Client: The target is the bacterial recombination-associated protein RdgC.

Target sequence: MDIDLERAAVQSSLIGQDFLTWLWATSEQQQGIFQTPKGETFLLLVEQRVTVQGGEGEGKETAVCSGPMAELKEARAGLKTGKKVGQAKLRIEHDTHAWQVSMNADQFALTGLKTPRVDTRVEEGDDPDGIFLEKLFLIEQALAYLDHVFALFLKRRMGPEWSEEVKRIRAWIQAA

Starting binder: SKLLLALSPKILKHKIQALKDFLEDEKNNPYFSPKQEEYAEERIEEFEEELEEYEEEEEEEEQ

Predicted starting complex, target first:
Amino acid sequence: MDIDLERAAVQSSLIGQDFLTWLWATSEQQQGIFQTPKGETFLLLVEQRVTVQGGEGEGKETAVCSGPMAELKEARAGLKTGKKVGQAKLRIEHDTHAWQVSMNADQFALTGLKTPRVDTRVEEGDDPDGIFLEKLFLIEQALAYLDHVFALFLKRRMGPEWSEEVKRIRAWIQAA
Amino acid sequence: SKLLLALSPKILKHKIQALKDFLEDEKNNPYFSPKQEEYAEERIEEFEEELEEYEEEEEEEEQ
């Protein structure tokens, strides 16, 4: 894992790769459990699809798809060779709600964020404006969870703990 | 904080796009209304104003 902080700060693709690799390792090691600053618990899991690529300048990517399990052996083997995560499909869970979203390390792009599949169909007699507001709130809630994990990463990435985080991530990579 | 100021605009731009994508999907629902559109656009504008604040702070720190 490259820890050149000054270079990574101006090249979002490189820091995005560090973020997604850190996120996968951290999620796996803590069973997907994260907390907001107020202590609210949510799950964030990396599952179904992870793409890894060889450091800066390599164009080769490995896409690995597994079912609902977060076991991505081929992608993890790529990490052992020095590649980093370039794209990941994330699952976020809180209470009875679940979201899915894909994040790309390049520019931190998000795709495919949808409201949870709780029954949000508008039926006769329902309040369609209220249902719309609930859906909007749910989308913003997922975005807030992503903010929390990104803020946690940046604090670690830029703080005195980063060298220990790198050791932890490297150990996780090798244990596969 | 400098890294946060440099990277937060990138994250915020994609959050704004996620809200815009949500709004576009909702326009296909049979009960979608101009009030819903107006409300969602206000939320998006709030994030866009936050984005402008980050970009102004980034410029000040580069000086």

Consultant: Every structure and outcome discussed here is a computed prediction, not a measurement.

Client: What does E26Q do in the binder's first helix?

Consultant: Predicted affinity is lower. Glu26 forms a salt bridge with the target's Lys135 and rests against its Phe132. Neutral glutamine keeps only the packing, which suggests that the charge matters. The binder's Leu19 and Ala40 also lose contacts. The starting design remains the template, the design on which the next variant is built.

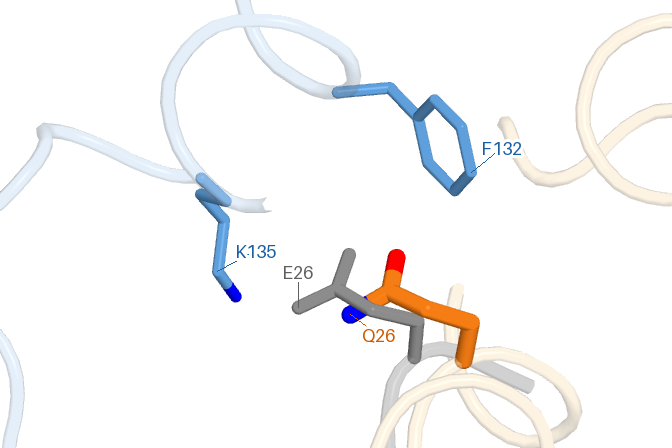
E26Q beside the target's Phe132 and Lys135, with the old side chain gray, the new one orange and target residues blue. In every panel, a dashed line is a polar contact in that particular model; the text follows the consensus of the predictions, so the two can differ.

Client: And F32E, in the binder's loop?

Consultant: The modelled interaction gets much weaker, and no reliable binding arrangement emerges. Phe32 only grazes the target's Phe132, so direct contacts don't explain this. The ring may support the binder's own fold.

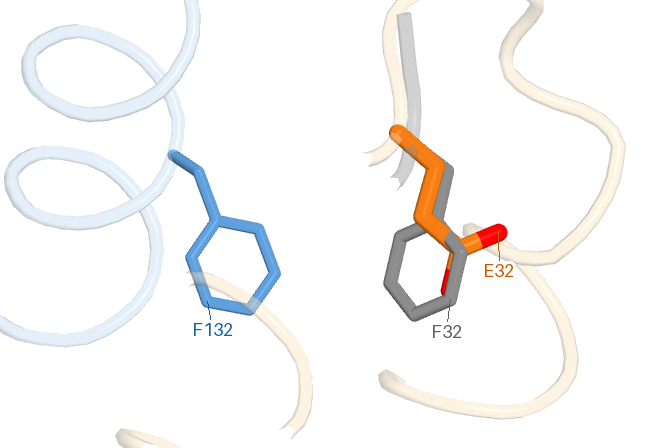
F32E near the target's Phe132.

Client: What about I11M, L23R and Q36F together?

Consultant: Predicted affinity is far lower, with the binder's placement uncertain. In the template, Ile11 lies against the target's Phe108 and Phe150, Leu23 brushes its Phe132, and Gln36 hydrogen-bonds to its Asp129 and Pro128 backbone. Phenylalanine cannot make those bonds, but any of these substitutions could be responsible.

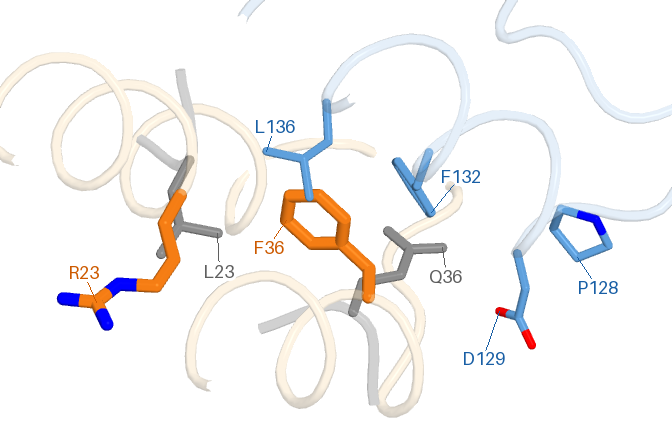
Q36F and L23R with the target's Pro128, Asp129, Phe132 and Leu136.

Client: How does F22W with Q36W fare?

Consultant: The modelled interaction is much weaker. Yet Trp22 touches the same target residues as Phe22, including Phe132, Leu136 and Ile139, and Trp36 still hydrogen-bonds to the target's Asp129. The contacts offer little explanation, though the larger rings may fit poorly.

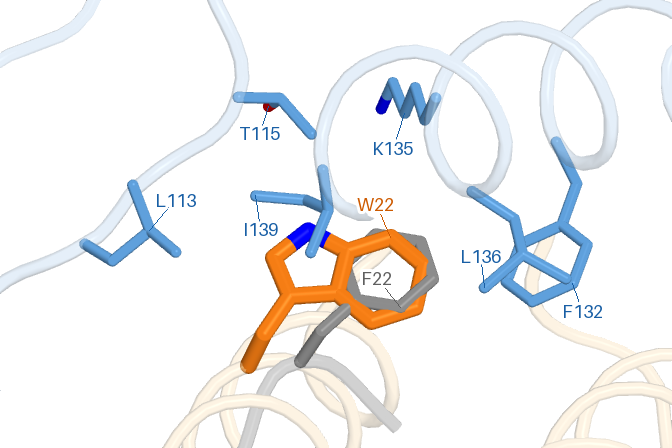
F22W among the target's Thr115, Phe132, Lys135, Leu136 and Ile139.

Client: And Q36D alone, in the second helix?

Consultant: It lowers predicted affinity. Asp36 still touches the target's Phe132 but loses the hydrogen bonds to its Pro128 and Asp129. Aspartate lacks glutamine's hydrogen-bond donor and brings negative charge toward an acidic residue, a likely mismatch.

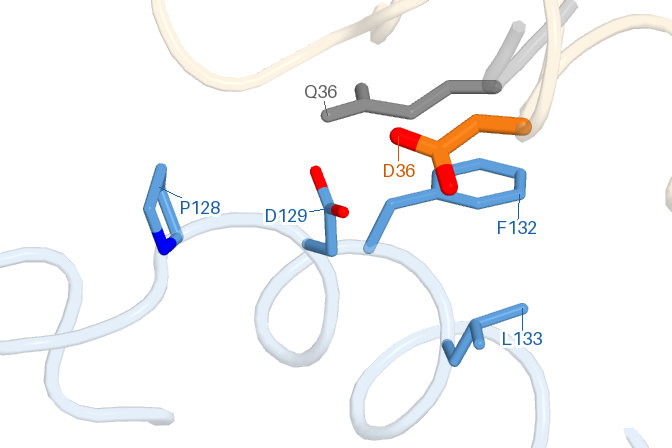
Q36D with the target's Pro128, Asp129, Phe132 and Leu133.

Client: What happens with L23F and E26L?

Consultant: The modelled interaction gets far weaker, and the complex has no dependable structure. Leucine cannot replace Glu26's salt bridge to the target's Lys135, while Phe23 adds bulk where Leu23 hardly reaches the target. Their effects can't be separated.

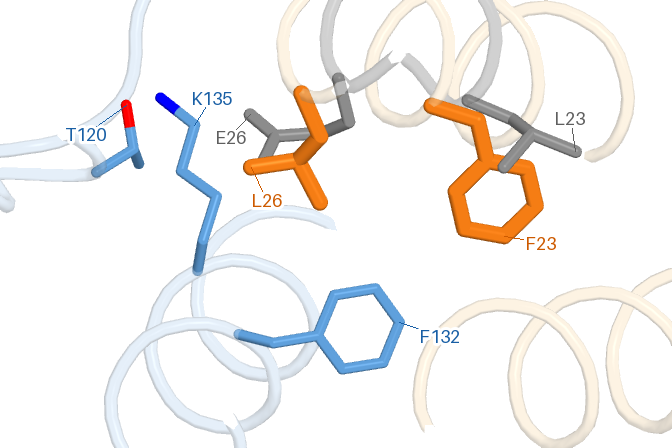
E26L and L23F near the target's Thr120, Phe132 and Lys135.

Client: What about A6V, early in the first helix?

Consultant: Predicted affinity is about the same. Neither alanine nor valine touches the target consistently here, so the starting design is still the template.

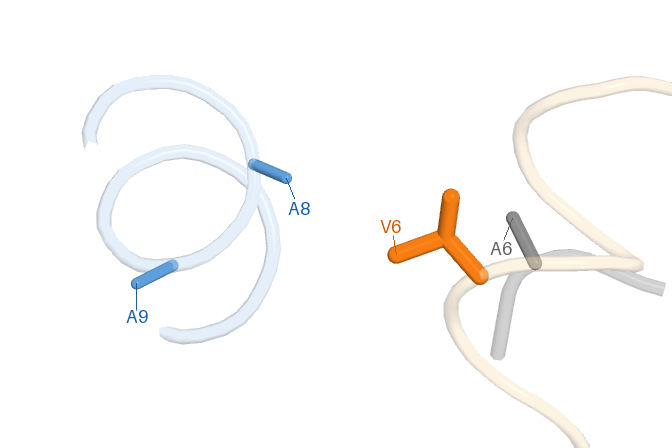
A6V near the target's Ala8 and Ala9.

Client: And L7I with A18V?

Consultant: The modelled interaction gets stronger, and this variant becomes the template. Ile7 keeps leucine's contacts with the target's Ile15, Phe108 and Phe150. Ala18 scarcely reaches the target, whereas Val18 meets its Leu110. Filling that hydrophobic space may help, although neither substitution is tested alone. The gain comes despite lost contacts, including binder Gln36's bond to the target's Pro128 backbone.

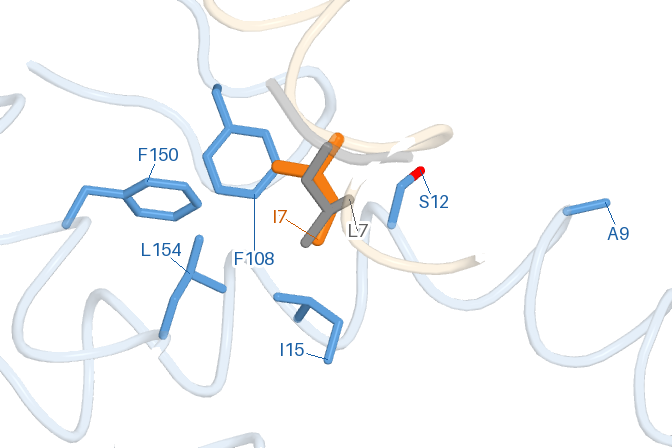
L7I among the target's Ile15, Phe108, Phe150 and neighbouring residues.

Client: What do A6V, D25E and F47L do together?

Consultant: Predicted affinity is higher, so all three carry forward. Val6 now sits against the target's Ala8 and Ala9, where alanine only skims Ala8, and the binder's Lys10 gains a hydrogen bond to the target's Asp106 backbone. Binder positions 25 and 47 make no lasting contact before or after. Since A6V alone changes little in the starting design, valine can't simply take the credit.

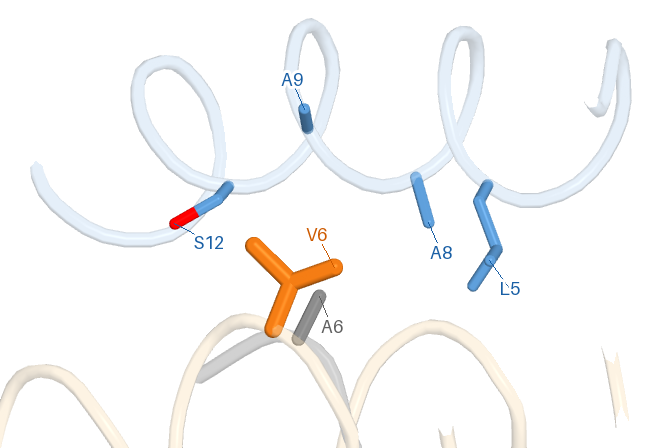
A6V with the target's Leu5, Ala8, Ala9 and Ser12.

Client: How about K2I?

Consultant: The modelled interaction is essentially unchanged, and the template stays. Lys2's salt bridge with the target's Asp4 gives way to isoleucine packing against that residue and neighbouring Leu5, perhaps an even trade.

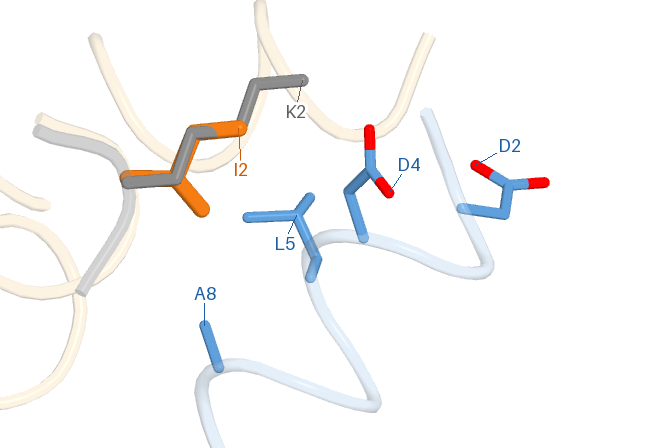
K2I near the target's Asp2, Asp4, Leu5 and Ala8.

Client: And Y31E, in the loop?

Consultant: Predicted affinity holds about level, so it isn't adopted. Tyr31 touches the target's Val122 and Pro128, while glutamate retains only Pro128. This ring appears dispensable, in contrast to the binder's adjacent Phe32.

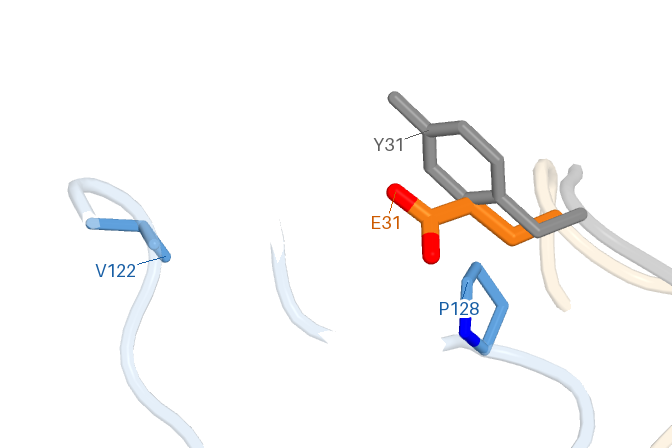
Y31E beside the target's Val122 and Pro128.

Client: What comes of L3Q, I11L and F22N?

Consultant: Predicted affinity falls sharply, leaving no trustworthy placement for the binder. Leu3 normally lies against the target's Ile15 and Met158, and Phe22 against its Phe132, Leu136 and Ile139. Polar amides probably suit these greasy patches poorly. Leu11 also reshapes a side chain facing the target's aromatic rings, so the cause isn't isolated.

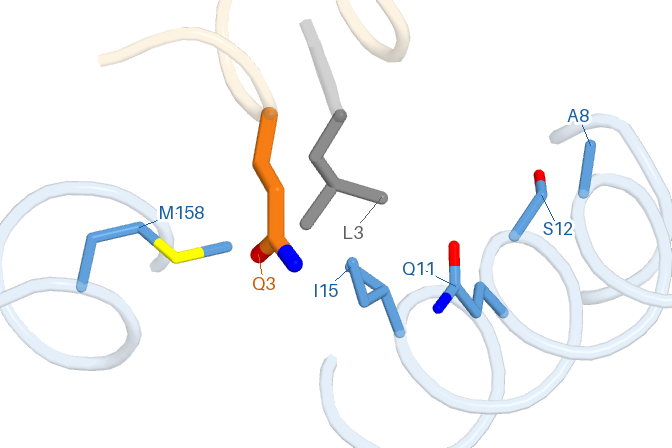
L3Q with the target's Ala8, Gln11, Ser12, Ile15 and Met158.

Client: What does R43Y do in the second helix?

Consultant: It weakens the modelled interaction. Arg43 forms a salt bridge with the target's Glu140. Tyrosine touches and hydrogen-bonds to that glutamate, but a neutral partner apparently can't replace the charged one. The binder's Lys10 also loses its bond to the target's Asp106.

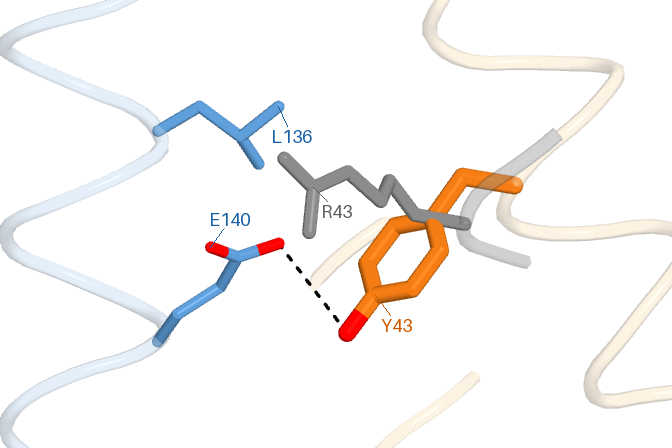
R43Y beside the target's Leu136 and Glu140.

Client: And I11E, L19Y and Y31L?

Consultant: Predicted affinity is much lower. Glu11 gives up isoleucine's packing against the target's Phe108 and Phe150 and sits near its similarly charged Asp147, a plausible but unisolated cause. Tyr19 engages the target more than leucine does, even hydrogen-bonding to its Glu140, while Leu31 loses touch with its Val122. Added contacts at one site need not offset a mismatch at another.

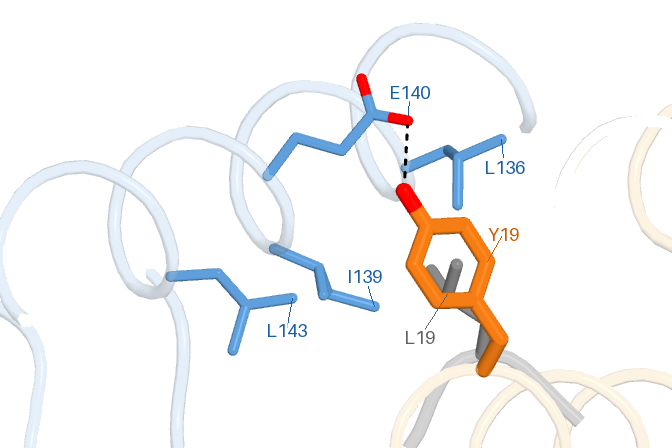
L19Y with the target's Leu136, Ile139, Glu140 and Leu143.

Client: How does K10P fare?

Consultant: There is little change in predicted affinity, and Lys10 stays. Proline keeps contact with the target's Gln107 but loses lysine's hydrogen bonds to its Ser12 and Asp106, which suggests those bonds aren't essential. Proline often disrupts helices, and the contacts don't explain why it is tolerated here.

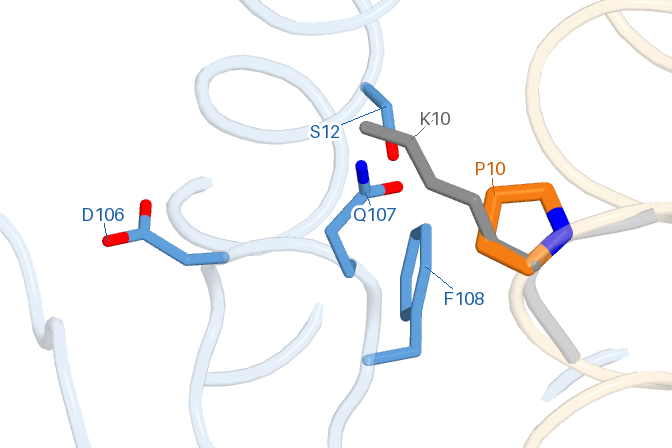
K10P with the target's Ser12, Asp106, Gln107 and Phe108.

Client: What about P9I?

Consultant: The modelled interaction gets stronger, making this the template. Neither residue has a persistent target contact, and the binder's Val6 even loses touch with the target's Ala9, so the interface gives no explanation. Isoleucine might favor a more suitable shape for the first helix, but that is conjecture.

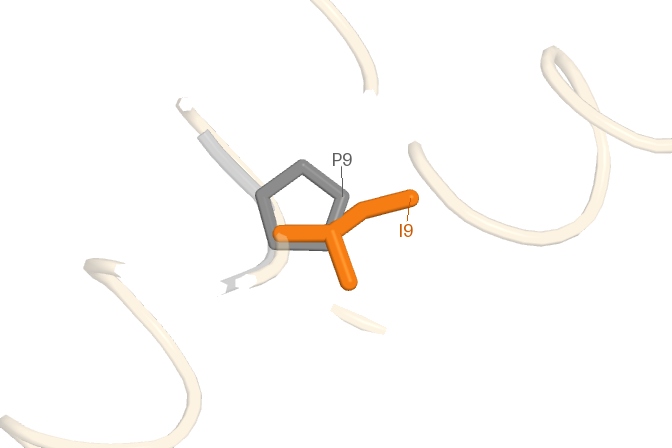
P9I, with no target residue close enough to be drawn.

Client: And I7V, H14Y and E26I together?

Consultant: This variant has far lower predicted affinity. The shorter Val7 no longer reaches the target's Ile15. Tyr14 touches the target's Phe108 and Leu110 but loses histidine's hydrogen bond to its Gln107 backbone. Ile26 forfeits the salt bridge to the target's Lys135, echoing E26Q, although each loss could contribute.

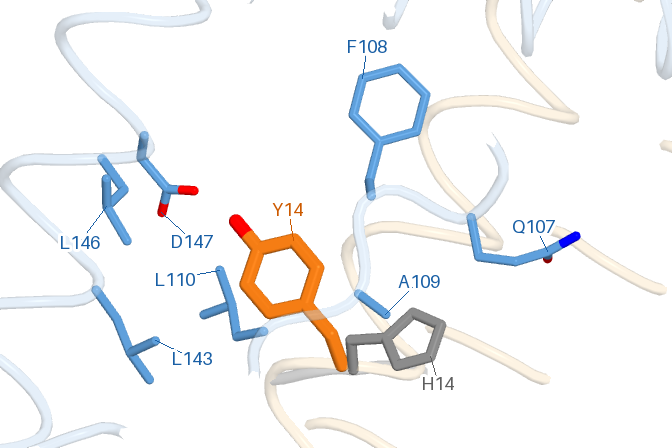
H14Y among the target's Gln107, Phe108, Ala109, Leu110 and nearby residues.

Client: What does E50L do?

Consultant: It leaves the modelled interaction much as it is, and isn't kept. Neither side chain at this second-helix position holds a contact with the target, which may explain the indifference.

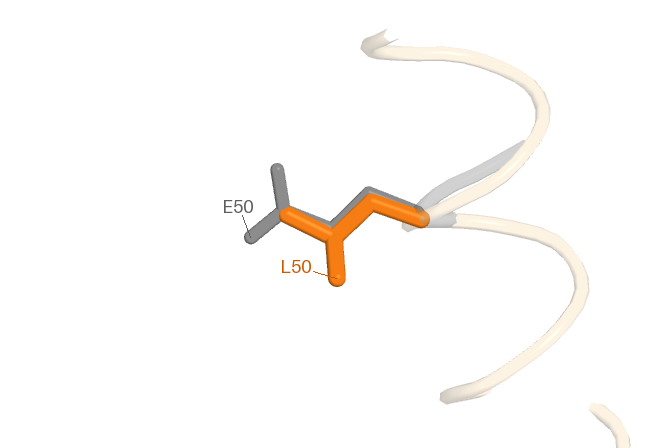
E50L, with no target residue within drawing range.

Client: And K2I combined with E50L?

Consultant: Predicted affinity again stays about the same, so the template stands. Ile2 exchanges lysine's salt bridge with the target's Asp4 for packing against its Leu5, and Leu50 stays off the interface. This agrees with each substitution on its own.

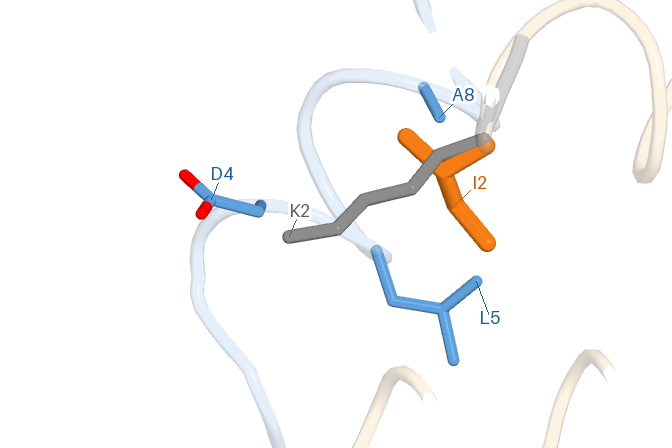
K2I near the target's Asp4, Leu5 and Ala8.

Client: Which design comes out best overall?

Consultant: The one carrying A6V, L7I, P9I, A18V, D25E and F47L. Its predicted affinity is far higher than the starting binder's, and its interface is modelled with confidence.

Final sequence: SKLLLVISIKILKHKIQVLKDFLEEEKNNPYFSPKQEEYAEERIEELEEELEEYEEEEEEEEQ

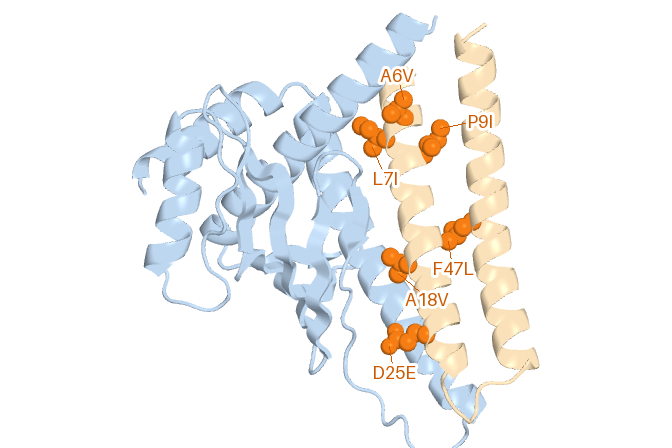
The whole final complex, with the target pale blue, the binder pale orange and side chains that differ from the start as orange spheres.

Client: So what does this target want from a binder?

Consultant: The predictions favor a hydrophobic face along the first helix: Leu3 against the target's Ile15, Ile7 and Ile11 against its Phe108 and Phe150, Val18 against its Leu110, and Phe22 among its Phe132, Leu136 and Ile139.

Around that face they favor matched polar partners. Single substitutions support an acidic residue at binder position 26 for the target's Lys135, a basic one at 43 for its Glu140, and a hydrogen-bond donor such as glutamine at 36 for its Asp129. The binder's His14 and Lys15 also pair with the target's Gln107 backbone and Asp147, respectively, though neither is tested alone.

Binder positions 2, 10, 31 and 50 tolerate the single substitutions tried, while Ile9 and Phe32 are favored despite little direct contact. The predictions argue against neutralizing positions 26 or 43 and against placing acids at 32 or 36. Less certainly, because the evidence comes from combined substitutions, they also disfavor polar residues at 3, 11 and 22, and bulkier rings at 22 and 36.